# Editing a minibinder against UPF0352 protein VF_1649

The target is UPF0352 protein VF_1649 from Aliivibrio fischeri.

Target sequence: MAITSKYSNKQIEQMLTEMVDVLDKHRAPADLSLMLVGNIATNVLNQEVPAEQRQIIAEKFAQALLSSLDKPKTH

Starting binder sequence: QNWERFMRNLIIAIMQDPVEDSSEEIRREYRRLLEEEDVKELARALLDFFEENFDDEDYSEILRILKAFAQ

Backbone model:
Amino acid sequence: MAITSKYSNKQIEQMLTEMVDVLDKHRAPADLSLMLVGNIATNVLNQEVPAEQRQIIAEKFAQALLSSLDKPKTH
Amino acid sequence: QNWERFMRNLIIAIMQDPVEDSSEEIRREYRRLLEEEDVKELARALLDFFEENFDDEDYSEILRILKAFAQ
């Protein structure tokens, strides 16, 4: 595999910034922002994951989200 | 940095099921690969590891996701 990565970190960060800029432009509060992001994630899962595996992959997506949150008090 | 943490955690969650059912030798090598901090290098290493140790037909959706992250 001598071929460069399909997506560079720069490209990923640029796309993420553009998506956040849409929310910032409209001054979307957290509830609207989560509703939009959740709907996009749901549509991607419905379009990209075969129906029999959607629940399993959705559960792993949710696990990743929970694992990625900053923890306020764990000591 | 937050996108890298999410991507890493997604990769780990996806790999947990096939690795958990594997031999201790395979689980030990998996744990060594997790020491890689760069999420794209981790995805590439896990893609190679998965193709070497598992049947592609059983895990086609997992492979598609790993390939997207690795490339």

All structures and binding effects described here are computed predictions rather than measurements.

## Step 1: Trp3→Asn, Arg5→Tyr, Lys40→Asn

The starting binder is our first template. Its helix 1 gives up an indole and a positive charge, and its helix 3 loses a lysine. The template has no reliable placement on the target, so we cannot say what these residues touch.

The variant is predicted to bind worse. Its placement is also uncertain, leaving no contacts to explain why.

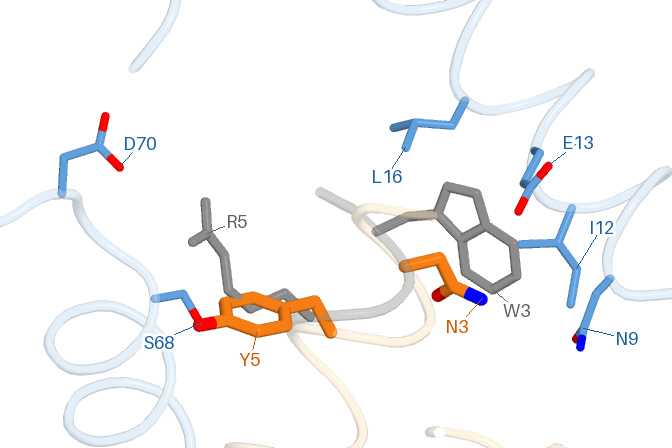
Trp3→Asn and Arg5→Tyr, with old side chains gray, new ones orange, and target residues including Glu13, Leu16 and Asp70 blue. Here and below, any dashes link polar atoms that lie close in one sampled model; the description keeps to bonds found in a majority of the models.

## Step 2: Trp3→Asn, Phe6→Val, Ala13→Asp

Binder helix 1 loses two aromatic rings, whose partners are unknown, and gains an acid.

Predicted binding is worse, and no definite pose emerges. The edits may remove nonpolar surface that the helix could bury.

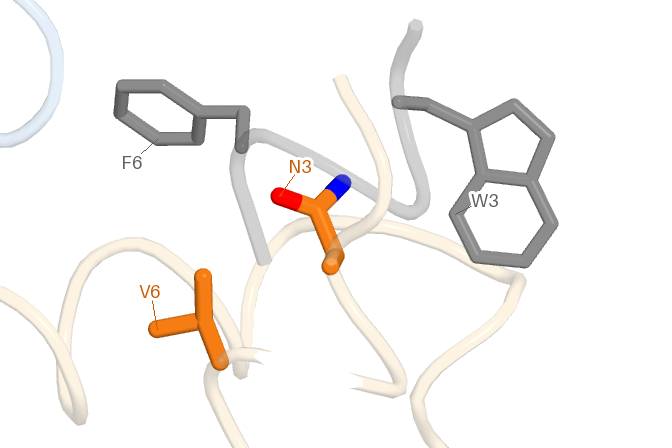
Trp3→Asn and Phe6→Val, with the old binder overlaid on the new pose and no target residue near enough to draw.

## Step 3: Trp3→Ala, Arg5→Tyr, Gln71→His

Two helix 1 edits accompany a histidine at the binder's C terminus. None of the old residues has assignable contacts.

This combination is also predicted to bind worse. It remains unplaced, so the cause is unclear.

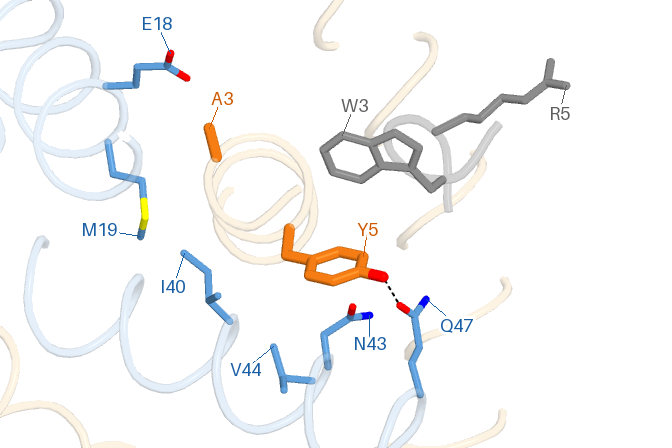
Arg5→Tyr and Trp3→Ala, with the old binder superposed on the new pose and target Glu18, Met19 and Asn43 among the residues shown.

## Step 4: Glu35→Ser, Lys40→Gly, Ala68→Gly

Side chains shrink in binder helices 2, 3 and 4, still without known partners.

The result is expected to bind worse, and its docking stays unresolved. Glycine generally costs helix stability, but the three effects cannot be separated here.

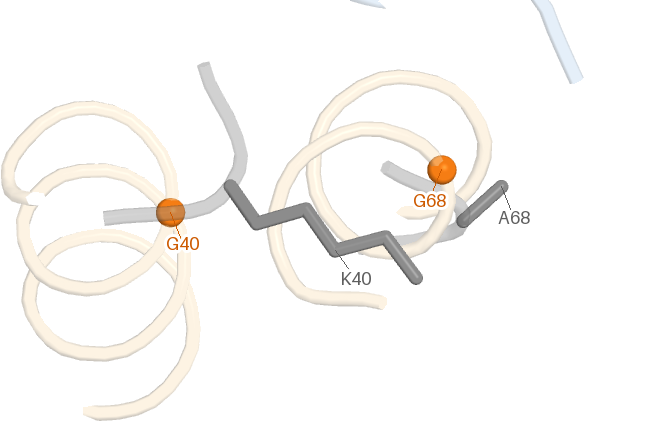
Lys40→Gly and Ala68→Gly, with the old binder laid over the new pose and no target residue within drawing range.

## Step 5: Trp3→Val

The binder's tryptophan, its contacts undefined, now changes alone to a small branched side chain.

Valine is predicted to bind worse. There is no trustworthy pose to inspect, but the isolated edit suggests that position 3 needs more than a merely hydrophobic residue.

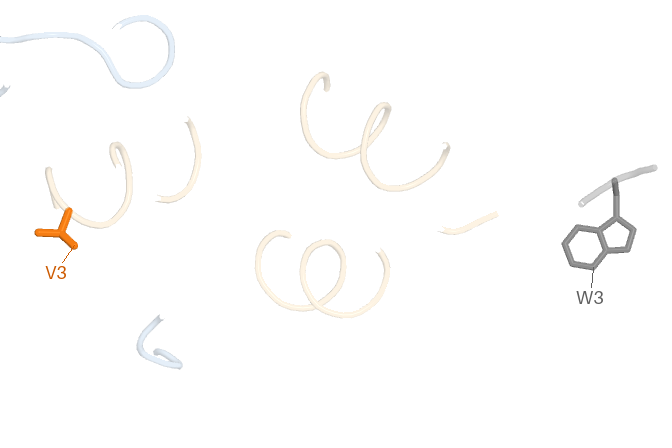
Trp3→Val, with the old binder superposed on the new pose and no target residue close enough to show.

## Step 6: Trp3→Ser, Asn9→Ile, Lys40→Phe

On the same unplaced template, position 3 becomes small and polar while positions 9 and 40 become hydrophobic.

Modelled binding is worse, again without a settled pose. Adding nonpolar groups at these positions apparently does not make up for the missing indole.

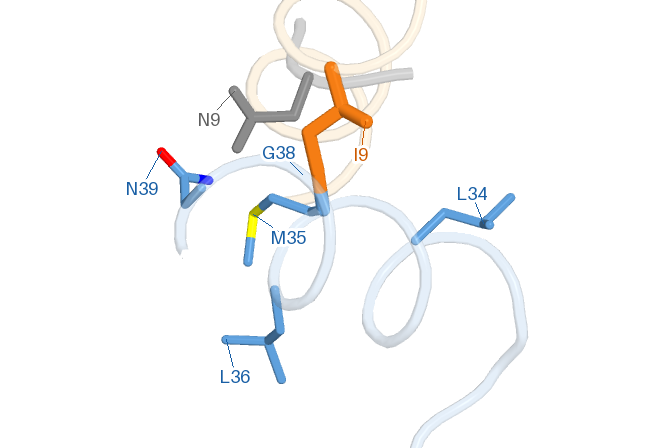
Asn9→Ile, with the old binder overlaid on the new pose and target residues including Leu34, Met35 and Asn39.

## Step 7: Leu10→Phe, Ile62→Tyr, Ala68→Gly

Aromatic rings replace aliphatic side chains in binder helices 1 and 4, and position 68 loses its methyl group. The old contacts are unknown.

This design is predicted to bind far better and becomes the template. It also has a defined pose. Binder Phe10 lies against target Lys60, Phe61 and Ala64, and binder Tyr62 covers target Ile56 and Ile57. Gly68 of the binder only grazes target Lys6.

Two binder helices thus meet one largely nonpolar stretch of target helix. Burying it plausibly fixes the pose, although no single edit can take the credit.

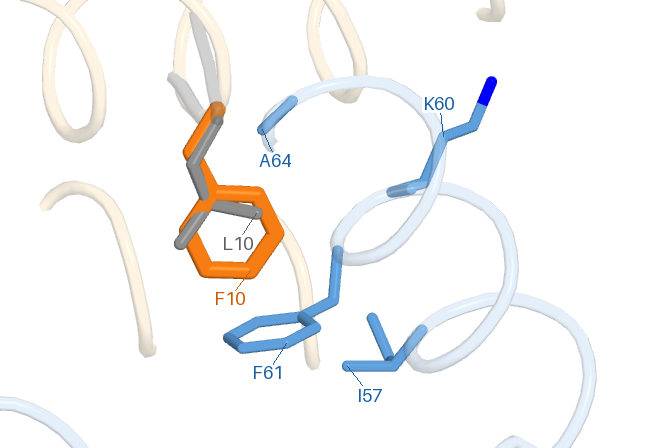
Leu10→Phe beside target Ile57, Lys60, Phe61 and Ala64.

## Step 8: Ile26→Val, Leu46→Ala, Gln71→Asn

Three binder side chains shorten. Ile26 in helix 2 and Leu46 in helix 3 make no consistent target contact, while the terminal Gln71 rests on target Lys6.

The variant is predicted to bind better, and all three edits pass into the template. Val26 and Ala46 stay off the interface, and Asn71 only brushes target Ser5 and Lys6. These contacts do not explain the gain, which may come from the packing of the binder's own helices.

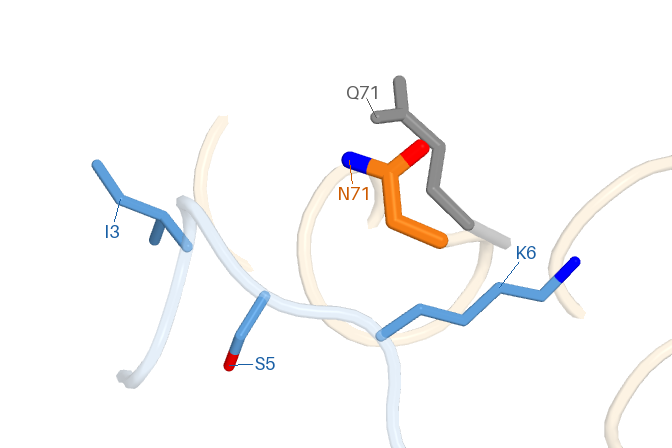
Gln71→Asn with target Ile3, Ser5 and Lys6.

## Step 9: Gly68→Leu

Gly68, late in binder helix 4, makes glancing contact with target Tyr7.

With leucine there, predicted binding is worse. The larger side chain still only skims Tyr7. Binder Asn71 gains hydrogen bonds to target Ser5, but binder Glu61 leaves target Val49, and binder Tyr62 loses target Ile56 and Lys60. The added bulk may shift helix 4 away from more useful packing.

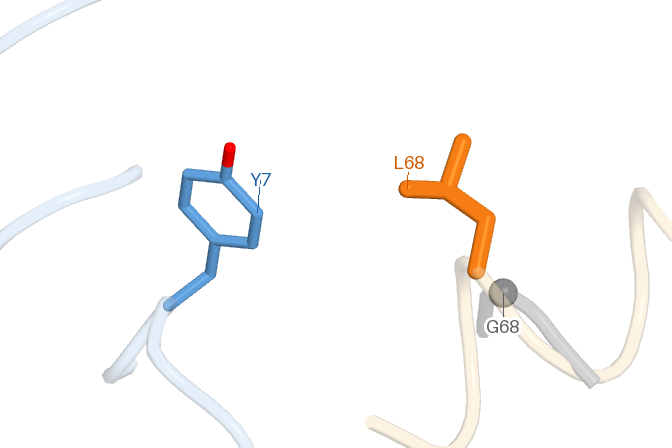
Gly68→Leu next to target Tyr7.

## Step 10: Trp3→Phe, Phe10→Leu, Tyr62→Leu

Three binder aromatics change. Trp3 sits on target Asn9, Ile12, Glu13 and Leu16 and hydrogen bonds to that glutamate. Phe10 contacts target Lys60, Phe61 and Ala64, and Tyr62 contacts target Ile56, Ile57 and Lys60.

The design is predicted to bind far worse. Phe3 keeps the same neighbours but has no ring NH to donate a hydrogen bond. Leu10 no longer reaches target Phe61, and Leu62 makes only faint contacts. New hydrogen bonds elsewhere do not compensate, probably because three packing sites are altered at once.

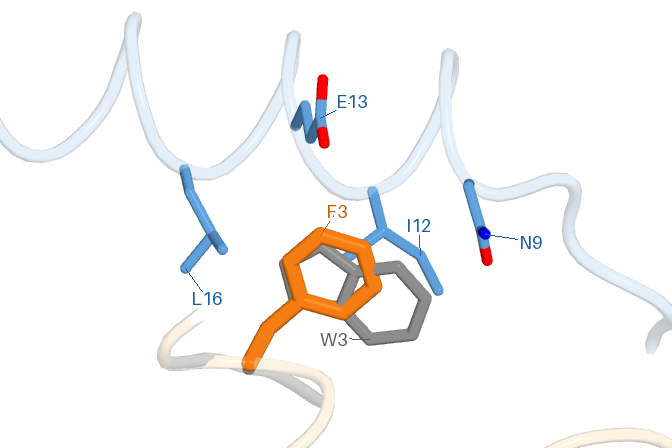
Trp3→Phe among target Asn9, Ile12, Glu13 and Leu16.

## Step 11: Gln1→Ser, Phe10→Leu, Arg64→Lys

The binder's terminal Gln1 brushes target Glu13, and its Phe10 lies on the patch around target Phe61. Arg64, in binder helix 4, hydrogen bonds to the backbone of target Glu48.

Predicted binding is about unchanged, and the template stays. Ser1 still brushes the glutamate, Leu10 keeps target Lys60 and Ala64 but loses Phe61, and Lys64 finds no steady partner. Leucine seems tolerable at position 10, though new contacts with target Ser5 and Tyr7 could mask a cost. That points toward binder positions 3 and 62 for much of the loss in step 10.

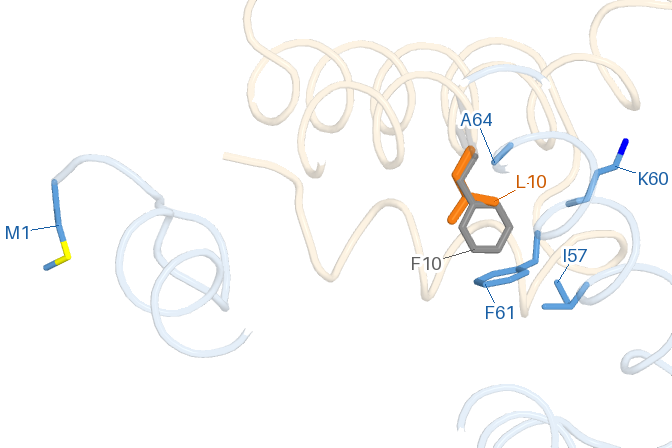
Phe10→Leu with target residues including Lys60, Phe61 and Ala64.

## Step 12: Ala13→Trp, Ile65→His, Asn71→Gln

Ala13 in binder helix 1 fits against target Lys60 and Gln63, its backbone hydrogen bonding to the lysine. Ile65 in helix 4 touches target Met1 and Ile57, and Asn71 skims target Ser5 and Lys6.

The variant is expected to bind far worse, and it loses its defined pose. An indole may not fit where alanine approaches so closely, and histidine brings polarity to a nonpolar contact. Either could be responsible.

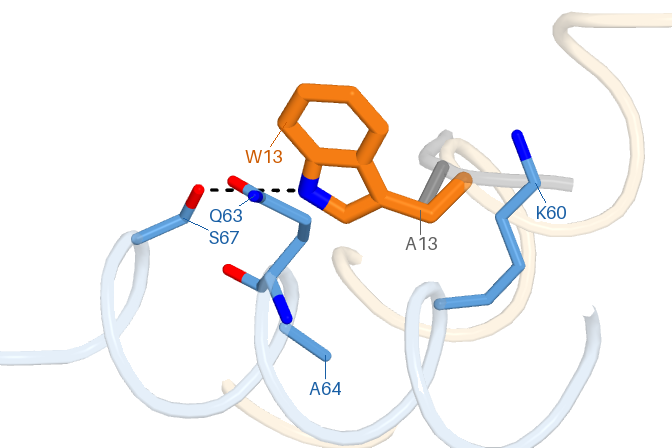
Ala13→Trp with target Lys60, Gln63, Ala64 and Ser67.

## Step 13: Phe10→Trp

The binder ring lying on target Lys60, Phe61 and Ala64 is enlarged.

Tryptophan is predicted to bind slightly worse. It keeps target Phe61 and Ala64, but target Lys60 loses its packing with binder positions 10, 14 and 62. The wider ring probably disturbs the fit around that lysine, outweighing new hydrogen bonds near the target's N terminus.

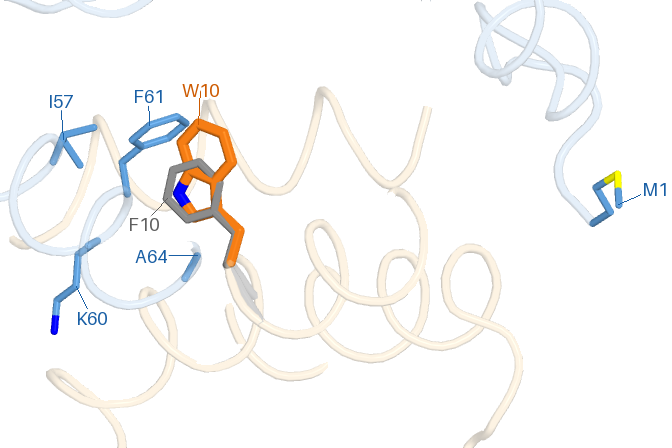
Phe10→Trp alongside target Met1, Ile57, Lys60, Phe61 and Ala64.

## Step 14: Trp3→Val, Phe10→Ile, Ile14→Trp

These edits run along one face of binder helix 1. Trp3 covers the patch around target Ile12 and Glu13, Phe10 covers the one around target Phe61, and Ile14 leans on target Lys60.

Modelled binding is far worse, with no dependable placement. Valine at position 3 was already unfavourable alone on the starting template. Replacing a second ring with a branched side chain and adding bulk beside the lysine may compound the loss.

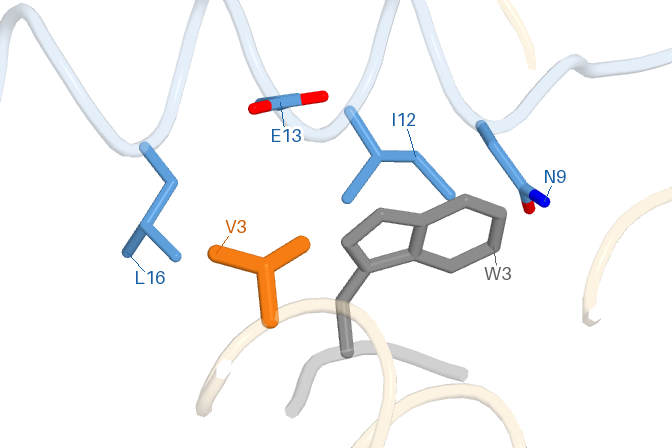
Trp3→Val with target Asn9, Ile12, Glu13 and Leu16.

## Step 15: Glu61→Ala

Glu61 in binder helix 4 lies along target Val49, Gln53 and Ile57.

The truncated variant is predicted to bind worse. Ala61 keeps target Gln53 and Ile57, with a backbone hydrogen bond to the glutamine, but falls short of Val49. Binder Ile14 and Tyr62 both lose target Lys60. Binder Arg64 gains a salt bridge to target Glu48, while binder Arg44 nears the like charge of target Lys6. The glutamate's value may lie in its reach, since even a charged side chain can pack through its methylenes.

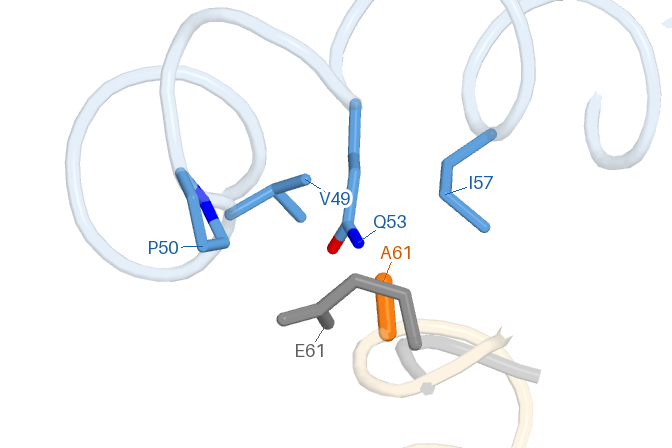
Glu61→Ala beside target Val49, Pro50, Gln53 and Ile57.

## Step 16: Arg5→Tyr, Asn9→Met, Tyr62→Asn

Binder Arg5 forms a salt bridge with target Asp70 and hydrogen bonds to the backbone of target Ser68. Binder Asn9 hydrogen bonds to target Ser68 and the Ser67 backbone. On helix 4, binder Tyr62 covers target Ile56, Ile57 and Lys60.

This design is predicted to bind far worse and cannot be placed reliably. Tyrosine lacks arginine's charge, methionine lacks the amide, and asparagine offers little cover for two isoleucines. All three losses may contribute.

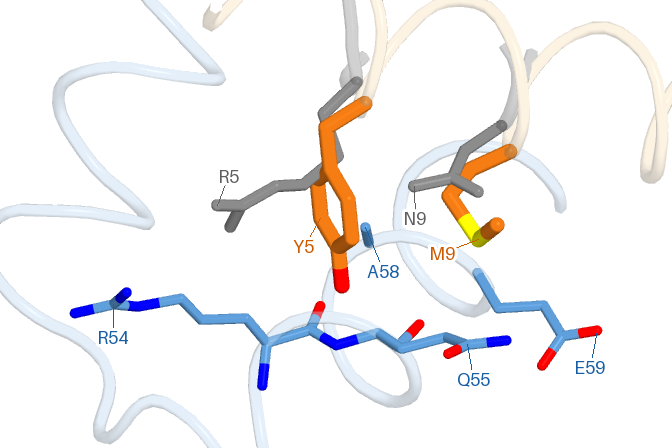
Arg5→Tyr and Asn9→Met, with the old binder overlaid on the new pose and target Arg54, Gln55, Ala58 and Glu59 shown.

## Step 17: Phe10→Ile, Lys40→Leu, Glu61→Arg

Lys40 in binder helix 3 rests on target Tyr7 and hydrogen bonds to its backbone. Binder Phe10 sits by target Phe61, and binder Glu61 by target Val49, Gln53 and Ile57.

Computed binding is far worse, and the pose becomes uncertain. Leucine cannot supply lysine's side-chain hydrogen bond, isoleucine changes the packing shape, and arginine reverses a charge. Their shares in the result are unknown.

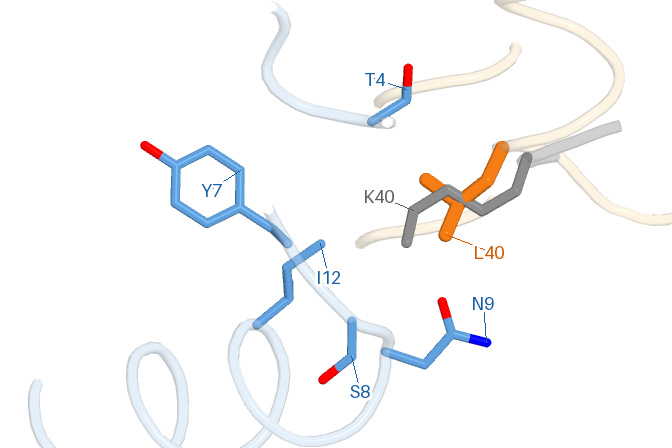
Lys40→Leu with target residues including Tyr7, Ser8 and Asn9.

## Step 18: Phe6→Trp, Ala13→Trp, Asp17→Tyr

Three side chains grow on binder helix 1. Phe6 touches target Phe61, Ala64 and Leu65, Ala13 touches target Lys60 and Gln63, and Asp17 forms a salt bridge with that lysine.

The variant is predicted to bind far worse, with no clear docking. Crowding and the lost charge pair are plausible causes. Both designs carrying Trp13 lose their pose, though neither isolates that edit.

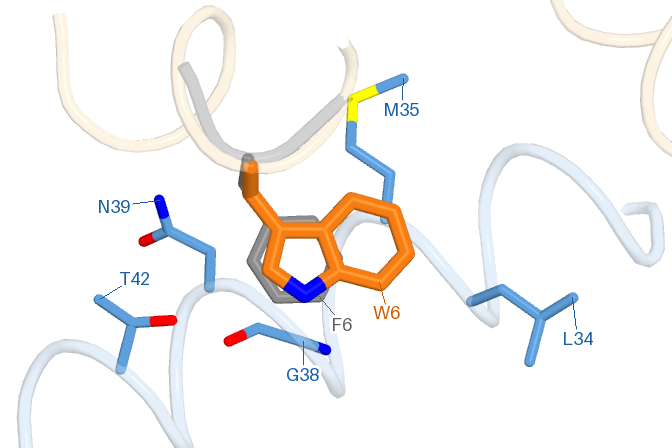
Phe6→Trp, with the old binder superposed on the new pose and target residues including Leu34, Met35 and Thr42.

## Step 19: Phe6→Leu

Binder Phe6, against target Phe61, Ala64 and Leu65, becomes smaller while staying hydrophobic.

Leucine is predicted to bind slightly better and joins the template. It retains only target Ala64, so the contacts do not account for the small gain. Less bulk may let helix 1 sit more comfortably.

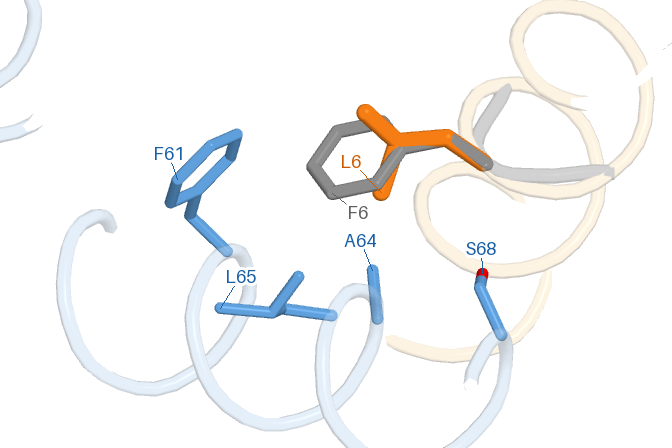
Phe6→Leu with target Phe61, Ala64, Leu65 and Ser68.

## The design with Phe6→Leu, Leu10→Phe, Ile26→Val, Leu46→Ala, Ile62→Tyr, Ala68→Gly and Gln71→Asn

The best design carries the edits of steps 7, 8 and 19. It is predicted to bind far better than the start, with moderate confidence in the modelled interface.

Final binder sequence: QNWERLMRNFIIAIMQDPVEDSSEEVRREYRRLLEEEDVKELARAALDFFEENFDDEDYSEYLRILKGFAN

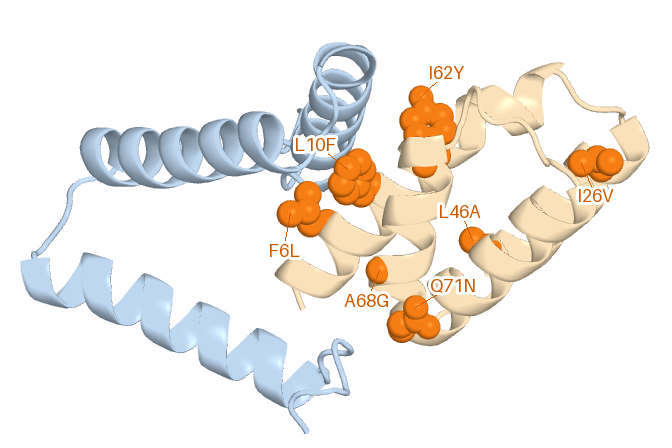
The whole final complex, with the target pale blue, the binder pale orange, and side chains that differ from the start as orange spheres.

## What this target wants from a binder

The predictions favor nonpolar cover for the target helix from Ile56 to Ala64, supplied by binder helices 1 and 4. On helix 4, that means an aromatic Tyr62, a hydrophobic Ile65 and the reach of Glu61. On helix 1, moderate size is preferred: leucine slightly outdoes phenylalanine at position 6, and phenylalanine slightly outdoes tryptophan at position 10, where leucine also appears tolerable. Binder position 3 favors tryptophan, which both covers target Ile12 and Leu16 and hydrogen bonds to target Glu13.

Polar contacts border this packing, although their individual worth is untested. Binder Arg5 and Asp17 pair with target Asp70 and Lys60, respectively. Binder Asn9 hydrogen bonds to target Ser67 and Ser68, binder Gln16 to target Gln63, and binder Lys40 to target Tyr7 and Asn9.

The predictions favor keeping binder position 68 small, and probably position 13 too. They argue against shrinking Trp3, Glu61 or Tyr62, stripping away the polar partners, or adding bulk that loosens the packing around target Lys60.